# Side-chain replacements in a nanobody against ArdA

The target was the antirestriction protein ArdA from Bacillota, possibly a single domain of it.

Target sequence: MRIYIANIGKYNEGELVGAWFTPPVDYDEMTERIGLNDRYEEYAIHDYELPFEIDEYTPIEEVNRLCAIVEDLPEDIQDELSELLCCFSSIEDIRVIKRNPINKVKNG

Starting nanobody, numbered sequentially rather than by an antibody scheme: QLQLVESGGGLVQAGGSLRLSCTASGRATYMGWFRQGPGKEREFVALISRVGSITYYADSVKGRFTISRDNAKNTLYLQMNSLKSEDTAVYYCAAADGSSDYYNLFAYWGKGTRVTVSS

Structure prediction before any mutation:
Amino acid sequence: MRIYIANIGKYNEGELVGAWFTPPVDYDEMTERIGLNDRYEEYAIHDYELPFEIDEYTPIEEVNRLCAIVEDLPEDIQDELSELLCCFSSIEDIRVIKRNPINKVKNG
Amino acid sequence: QLQLVESGGGLVQAGGSLRLSCTASGRATYMGWFRQGPGKEREFVALISRVGSITYYADSVKGRFTISRDNAKNTLYLQMNSLKSEDTAVYYCAAADGSSDYYNLFAYWGKGTRVTVSS
């Protein structure tokens, strides 16, 4: 699991500045690696390799939280995650299935 | 080694429309279009991130051209509307794979597809 975080101020100046991070992403490390400061405050997600969908403005704290949920899932659930998310609205709904194994739904 | 193959170029009358495509052999974080007109330097046209809500256009094409991508097919598109004779150029697909930490450059280029706009 990893995300590409871009410096938006640089992007708007025509420069492709950013880096790949493995969640959990540390905010201070991010600011140093992609050059965020008082002049260049804005960042966005321009790419990702995740078993779930996010958008460019998803907070890094939310990405960190969702990745922690995925890592805590049983391996068999992780292997089916994309199919399960097709049937549910969030990763948190898949957590409920783990607590109630009789209610597990399989697409297919 | 990422390979890029453009298609969809051709002859079109001024005011017309044309759609270019570019198929990539693999994943790229950024994809874009550049063009080179007769006797001119290659110029930037448009770019898009893989999370495709973020686009950037050259001033000369804003409102007329639309960049989009289909990540499942590794395919980039350029919808060109209200074409002008000054849009006559060889159009190049380009990609940056995000592999560099900090500065990334468009390192991968297609061979180009020719667009001719007649008056």
């Amino acid at each position: 699991m990893r995300i590409y975080i871009a410096n938006i101020g640089k992007y708007n100046e025509g420069e492709l500045v950013g880096a790949w991070f493995t969640p959990p992403v540390d905010y201070d490390e991010m600011t140093e690696r992609i050059g965020l400061n008082d002049r260049y405050e804005e960042y966005a997600i321009h790419d990702y390799e995740l078993p779930f969908e996010i958008d460019e403005y998803t907070p890094i704290e939310e990405v960190n939280r969702l990745c922690a949920i995925v890592e805590d899932l049983p391996e068999d659930i992780q292997d089916e995650l994309s199919e399960l998310l097709c049937c549910f609205s969030s990763i948190e709904d898949i957590r409920v299935i783990k607590r109630n194994p009789i209610n597990k739904v399989k697409n297919g | 080694q990422l390979q890029l193959v453009e298609s969809g170029g051709g002859l079109v009358q001024a005011g017309g429309s044309l759609r270019l495509s570019c198929t990539a052999s693999g994943r790229a974080t950024y994809m874009g279009w550049f063009r080179q007109g007769p006797g001119k330097e290659r110029e930037f046209v448009a770019l898009i991130s893989r999370v495709g809500s973020i686009t950037y256009y050259a001033d000369s094409v804003k409102g007329r051209f639309t960049i989009s991508r289909d990540n499942a097919k590794n395919t980039l598109y350029l919808q060109m509307n209200s074409l002008k004779s000054e849009d006559t150029a060889v159009y190049y697909c380009a990609a940056a794979d995000g592999s560099s930490d900090y500065y990334n450059l468009f390192a991968y280029w297609g061979k180009g597809t020719r667009v001719t706009v007649s008056s």

Nobody measured binding here, so every structure and outcome below is a computed prediction.

## Candidate 1: T29I/Y103G

In the starting binder, Thr29 lay against target Tyr4 and Asp47 and hydrogen-bonded to the latter, while Tyr103 rested on target Glu15. The predicted binding outcome for T29I/Y103G, compared with the starting design, was a loss.

Ile29 gave up the hydrogen bond but reached target Trp20, and Gly103 only grazed target Leu16 and Val17. Binder Arg27 also lost its salt bridge to target Glu49, and binder Tyr102 left target Ile34. This pair alone could not show which replacement was responsible, and neither was kept.

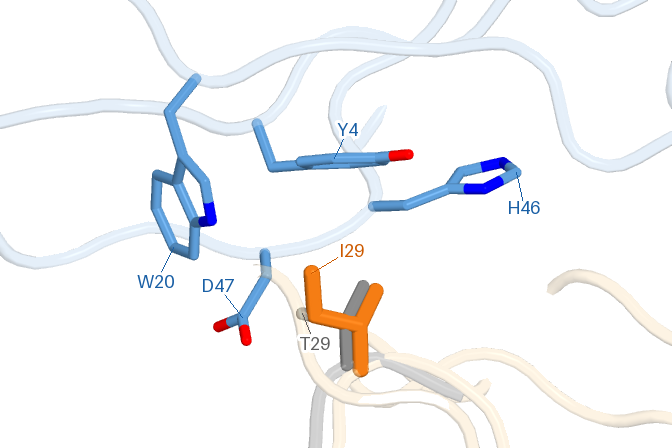
T29I beside target Tyr4, Trp20, His46 and Asp47, with the old side chain in gray, the new one in orange and target residues in blue. Each close-up shows one of several predicted models, with close polar atoms joined by dashes; the discussion ignores those that don't recur across predictions.

## Candidate 2: R50N/F106W

Binder Arg50 formed a salt bridge with target Asp47 and a backbone hydrogen bond with target His46, and binder Phe106 sat against target Leu16. With R50N/F106W, the nanobody was predicted to be a poorer binder than the starting design.

Asn50 kept the backbone bond and hydrogen-bonded to Asp47, and Trp106 still met Leu16, but binder Tyr103 came away from target Glu15. Trading a charge pair for a neutral bond may have hurt, though the bulkier ring at 106 could also have contributed.

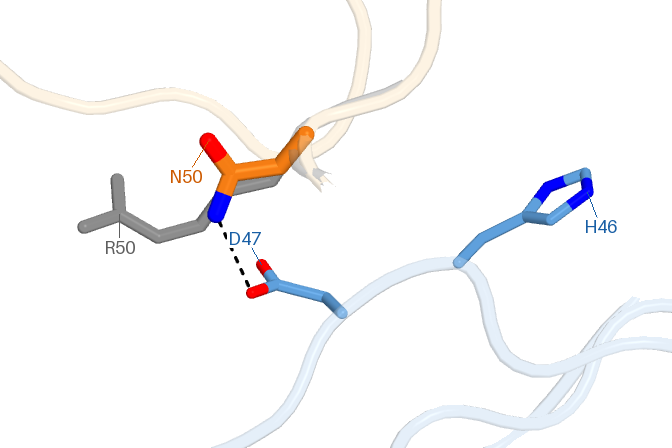
R50N with target His46 and Asp47.

## Candidate 3: T29L

This replacement changed only binder Thr29, the neighbor of target Tyr4 and Asp47. Given T29L, the model expected binding far weaker than that of the starting design.

No reliable binding pose emerged, so there were no new contacts to inspect. Threonine and isoleucine, which both allowed a pose, branch at the beta carbon, whereas leucine branches one carbon farther out. The site may therefore depend on shape more than on hydrophobicity alone.

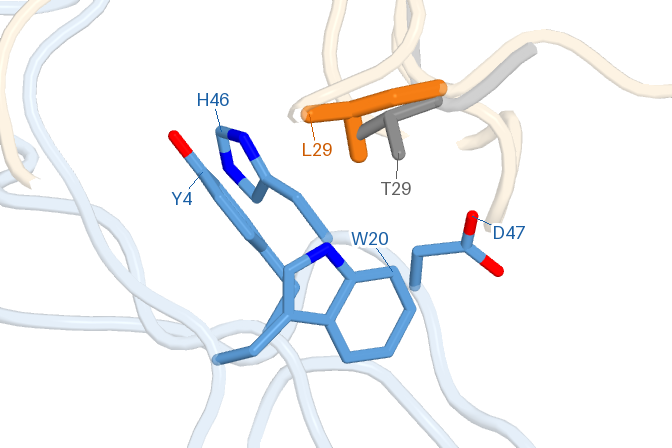
T29L with target Tyr4, Trp20, His46 and Asp47.

## Candidate 4: T29I/I54S

Binder Thr29, on target Tyr4 and Asp47, was replaced together with Ile54, which touched target Tyr11, His46 and Glu56 and hydrogen-bonded to Tyr11 through its backbone. Against the starting design, the computed outcome for T29I/I54S was a gain in binding. It became the best design so far, and both replacements were carried forward.

Ile29 nestled among target Tyr4, Trp20, His46 and Asp47, a largely aromatic patch that plausibly suited a nonpolar side chain. Ser54 kept the Tyr11 contacts and added a hydrogen bond to Glu56. The backbone of binder Ser49 gained a bond to Tyr11 as well. In exchange, binder Arg50 retained only its salt bridge, and binder Gly98 lost its backbone bond to Trp20. Neither replacement was tested alone, so the credit belongs to the pair.

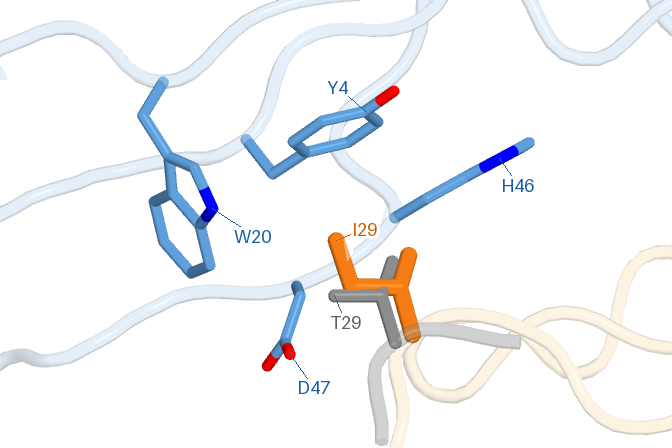
T29I among target Tyr4, Trp20, His46 and Asp47.

## Candidate 5: V51M/Y102R

Binder Val51 fitted against target Ile45 through Tyr48, Asp55 and Glu56, with a backbone bond to His46. Binder Tyr102 covered target Val17, Arg33 and Ile34, with a backbone bond to Gly18. V51M/Y102R was modelled as a poorer binder than the best design so far.

Met51 lost Ile45, Asp47 and the backbone bond, and Arg102 found no lasting partner. The bond from binder Asn104 to target Tyr4 also disappeared. Both original residues combined side-chain packing with backbone pairing, which the longer, more flexible substitutes apparently could not reproduce.

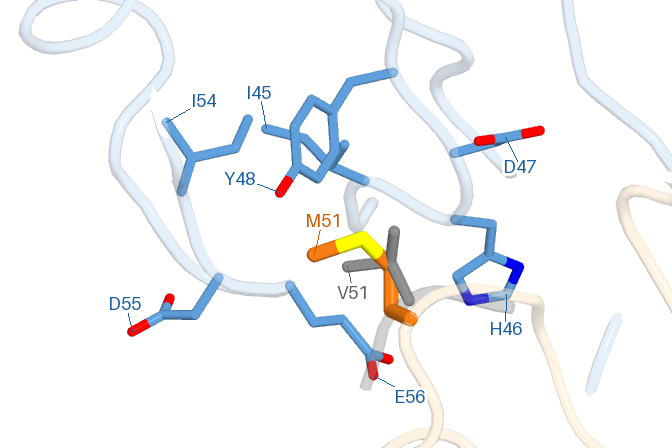
V51M with target Ile45, His46, Asp47, Tyr48, Ile54, Asp55 and Glu56.

## Candidate 6: Y103G

In the best design so far, binder Tyr103 hydrogen-bonded to target Glu15 and leaned on target Val17. Given Y103G alone, the model expected diminished binding.

Gly103 merely brushed target Leu16, and the adjacent binder Tyr102 lost its hold on target Val17, Gly18 and Ile34. Tyr103 probably steadied the loop as well as making its own contacts, a role for which flexible glycine is poorly suited. This also made Y103G a plausible cause of the loss in candidate 1.

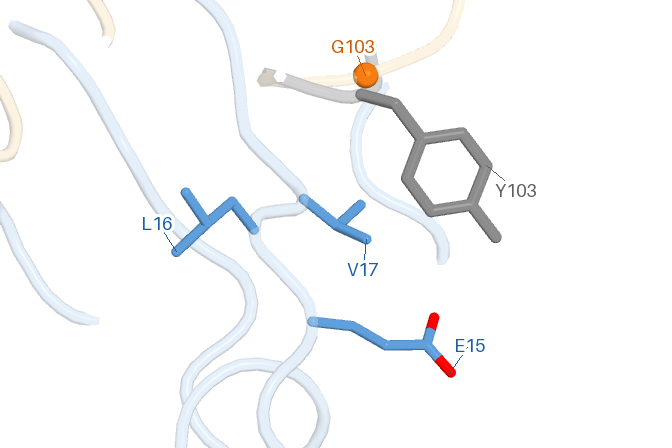
Y103G with target Glu15, Leu16 and Val17.

## Candidate 7: V51K/Y56H

Binder Val51 sat between the target's Ile45 to Tyr48 strand and its Asp55 and Glu56 loop, while binder Tyr56 lay on target Asn12 and Gly14. The predicted outcome for V51K/Y56H, relative to the best design so far, was a large loss in binding.

Lys51 made a salt bridge with target Glu53 and a hydrogen bond to Tyr48, but Tyr48 was all that remained of valine's partners. His56 scarcely reached Asn12 and Gly14. The new charge pair seemingly could not pay for the packing and backbone bonding that were lost.

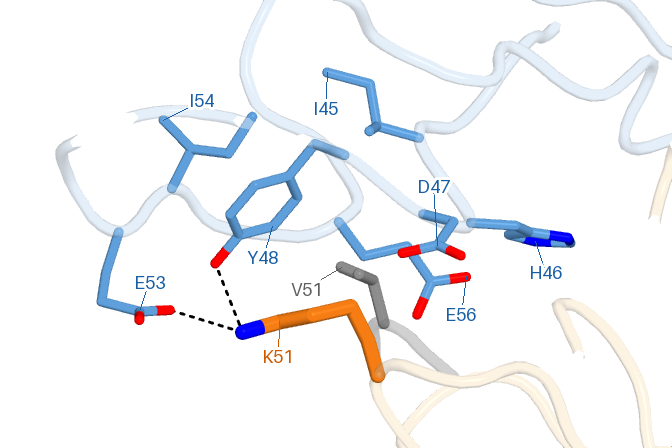
V51K with target Ile45, His46, Asp47, Tyr48, Glu53, Ile54 and Glu56.

## Candidate 8: Y30T

Binder Tyr30 was surrounded by target Tyr4, Tyr11, Leu16 and His46, and hydrogen-bonded to that histidine. With Y30T, the nanobody was predicted to be a much poorer binder than the best design so far.

The model could no longer place it on the target with confidence. Threonine has a hydroxyl too, but it was probably too short to fill this aromatic cluster or reach His46.

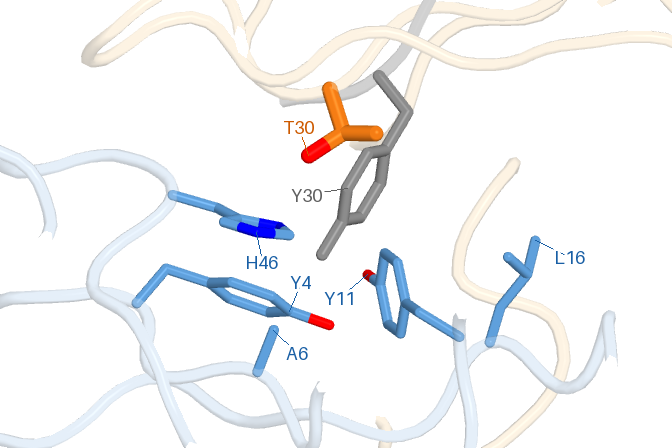
Y30T with target Tyr4, Ala6, Tyr11, Leu16 and His46.

## Candidate 9: S49L/D97T

Binder Ser49 sat against target His46 with its backbone bonded to target Tyr11, whereas binder Asp97 only skimmed target Trp20. Given S49L/D97T, expected binding fell far below that of the best design so far.

The predicted complex was too uncertain to interpret. Leucine may have crowded the space beside His46 and Tyr11, although an effect of Thr97 on its own loop could not be excluded.

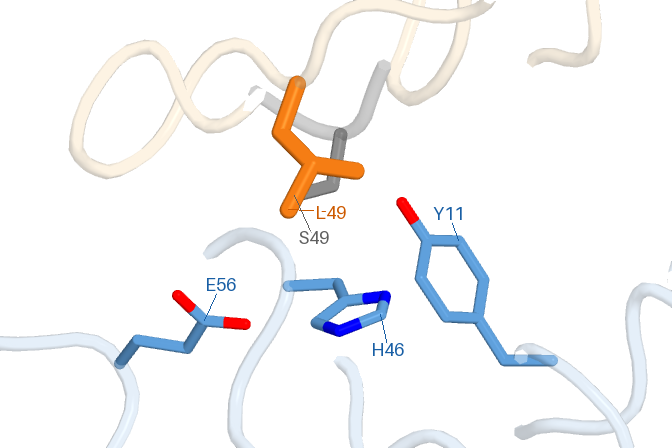
S49L with target Tyr11, His46 and Glu56.

## Candidate 10: Y30L/L47T

Binder Tyr30 and Leu47 both contacted target Tyr11 and Leu16, with Tyr30 also engaging target Tyr4 and His46. Set against the best design so far, the computed binding outcome for Y30L/L47T was a large loss.

Again no dependable pose was found. Leucine lacks tyrosine's ring and hydroxyl, and threonine offers less nonpolar surface than leucine. The result fitted a need for tyrosine at 30, but left the separate cost of L47T unknown.

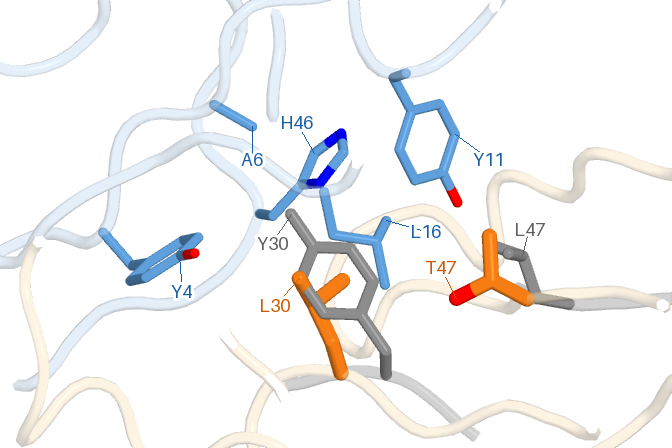
Y30L/L47T with target Tyr4, Ala6, Tyr11, Leu16 and His46.

## Candidate 11: S54F

Binder Ser54 touched target Tyr11, bonded to it through the backbone, and hydrogen-bonded to target Glu56. S54F was predicted to bind about on par with the best design so far, and serine stayed.

Phe54 kept the backbone bond and spread over target Ile8, Tyr11, Ala44, His46, Glu56 and Tyr57. The broader packing may simply have offset the lost hydrogen bond to Glu56.

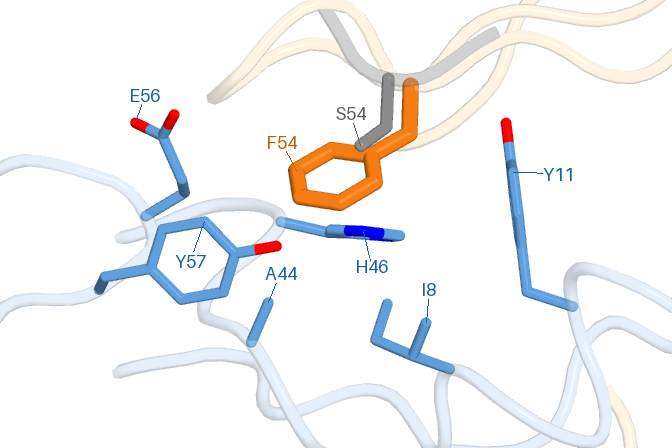
S54F with target Ile8, Tyr11, Ala44, His46, Glu56 and Tyr57.

## Candidate 12: T55Y

Binder Thr55 made only glancing contact with target Tyr11. Given T55Y, the model expected weaker binding than for the best design so far.

Tyr55 engaged Tyr11 no more than threonine had. Nearby, binder Ser54 gained a hydrogen bond to target His46, while binder Ser49 lost its backbone bond to Tyr11. The ring may have shifted the loop without adding any useful packing.

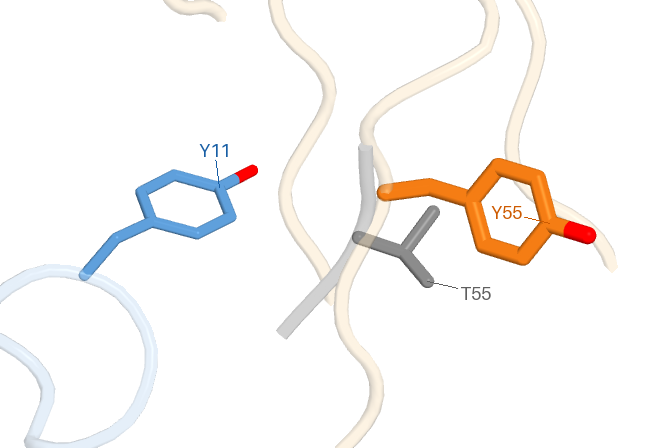
T55Y with target Tyr11.

## Candidate 13: R50H

At this stage, binder Arg50 engaged the target through its salt bridge to Asp47. The modelled binding outcome for R50H, next to the best design so far, was a loss.

His50 lay against Asp47 and made a backbone bond with target His46. Binder Ser53 and Ser54 gained hydrogen bonds, while Ile29, Ser49 and Val51 each lost contact with part of the target. Histidine is mostly uncharged at neutral pH, so, as with Asn50, the missing positive charge was a likely cause.

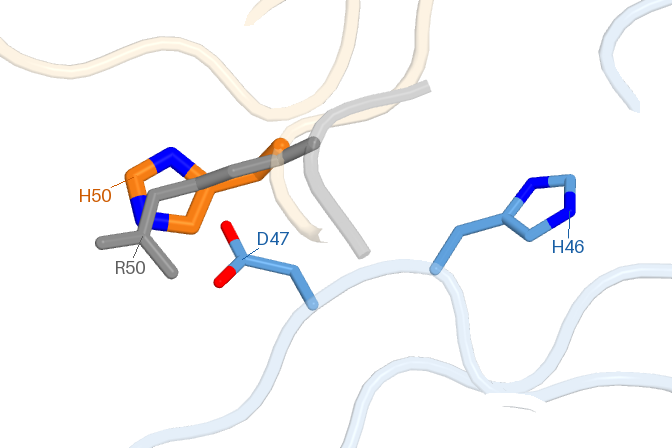
R50H with target His46 and Asp47.

## Candidate 14: S49G

Binder Ser49, which touched target His46 and bonded through its backbone to target Tyr11, was now replaced alone. S49G was predicted to make a poorer binder than the best design so far.

Gly49 hardly met either residue, and a restored backbone bond between binder Arg50 and His46 apparently did not compensate. Together with candidate 9, this suggested that the position suits a small side chain, with glycine offering too little and leucine perhaps too much.

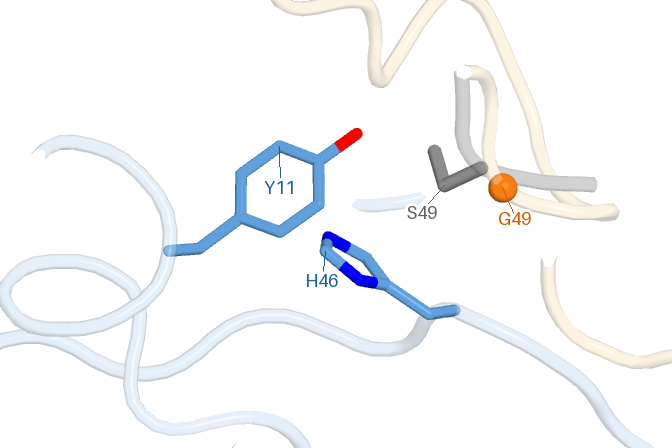
S49G with target Tyr11 and His46.

## Candidate 15: L105E/A107D

Neither Leu105 nor Ala107 of the binder had a persistent contact with the target. Given L105E/A107D, the model expected improved binding over the best design so far, and both replacements were carried forward.

Glu105 and Asp107 made no stable target contacts either, so the interface did not explain the gain. An effect on the conformation of their loop was possible, but remained a guess.

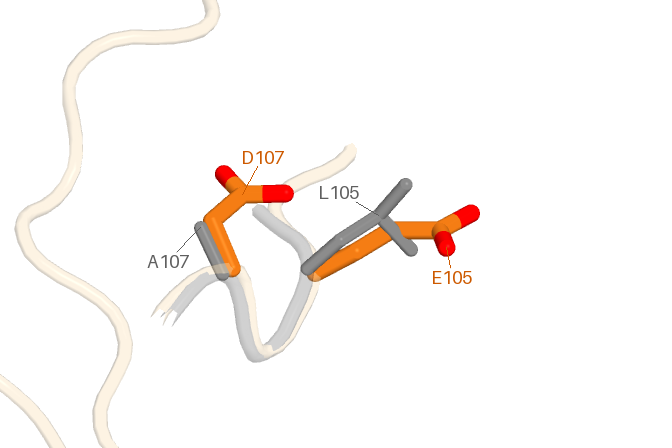
L105E/A107D, with no target residue near enough to be drawn.

## Candidate 16: S53G

Binder Ser53 had bonded to target Glu56 at the start, but had no consistent partner in the best design so far. With S53G, the nanobody was predicted to be a better binder than that design, and the replacement was kept.

Gly53 likewise had no regular partner, so contacts offered no explanation. Glycine can adopt backbone angles that other residues find costly, and it may have eased the turn between binder Val51 and Ser54.

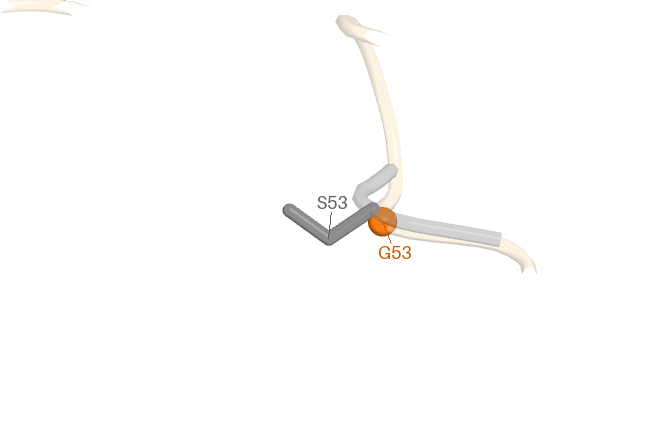
S53G, with no target residue near enough to be drawn.

## The final design and what this target wants

The best design overall carried T29I/S53G/I54S/L105E/A107D. It was predicted to bind far better than the starting nanobody, and its interface was modelled with confidence.

Final sequence: QLQLVESGGGLVQAGGSLRLSCTASGRAIYMGWFRQGPGKEREFVALISRVGGSTYYADSVKGRFTISRDNAKNTLYLQMNSLKSEDTAVYYCAAADGSSDYYNEFDYWGKGTRVTVSS

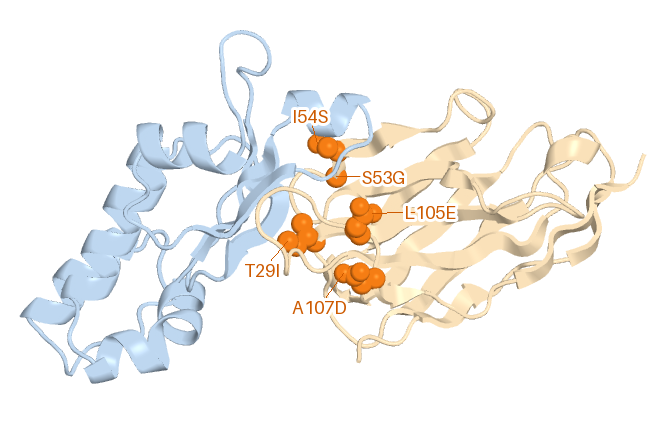
The whole final complex, with the target in pale blue, the binder in pale orange and side chains that differ from the start as orange spheres.

The predictions favor a binder that covers the target's Tyr4, Tyr11, Leu16 and His46 patch and fits closely along its Ile45 to Tyr48 strand. On the binder, that means tyrosine at 30, a beta-branched residue such as isoleucine at 29, a small serine at 49, a positive charge at 50 facing target Asp47, and probably a compact valine at 51 and leucine at 47. Binder Tyr102 and Tyr103 appear to work together on a second patch around target Val17 and Gly18. Binder position 54 is more permissive, accepting serine or phenylalanine about equally. Glycine at 53 and the acidic pair at 105 and 107 are favored without any steady contact.

The predictions argue against leucine at binder position 29, a smaller side chain at 30, a neutral residue at 50, glycine at 49 or 103, and tyrosine at 55. Bulk at 49 and long, flexible side chains at 51 or 102 also look unfavorable, although these were tested only in pairs.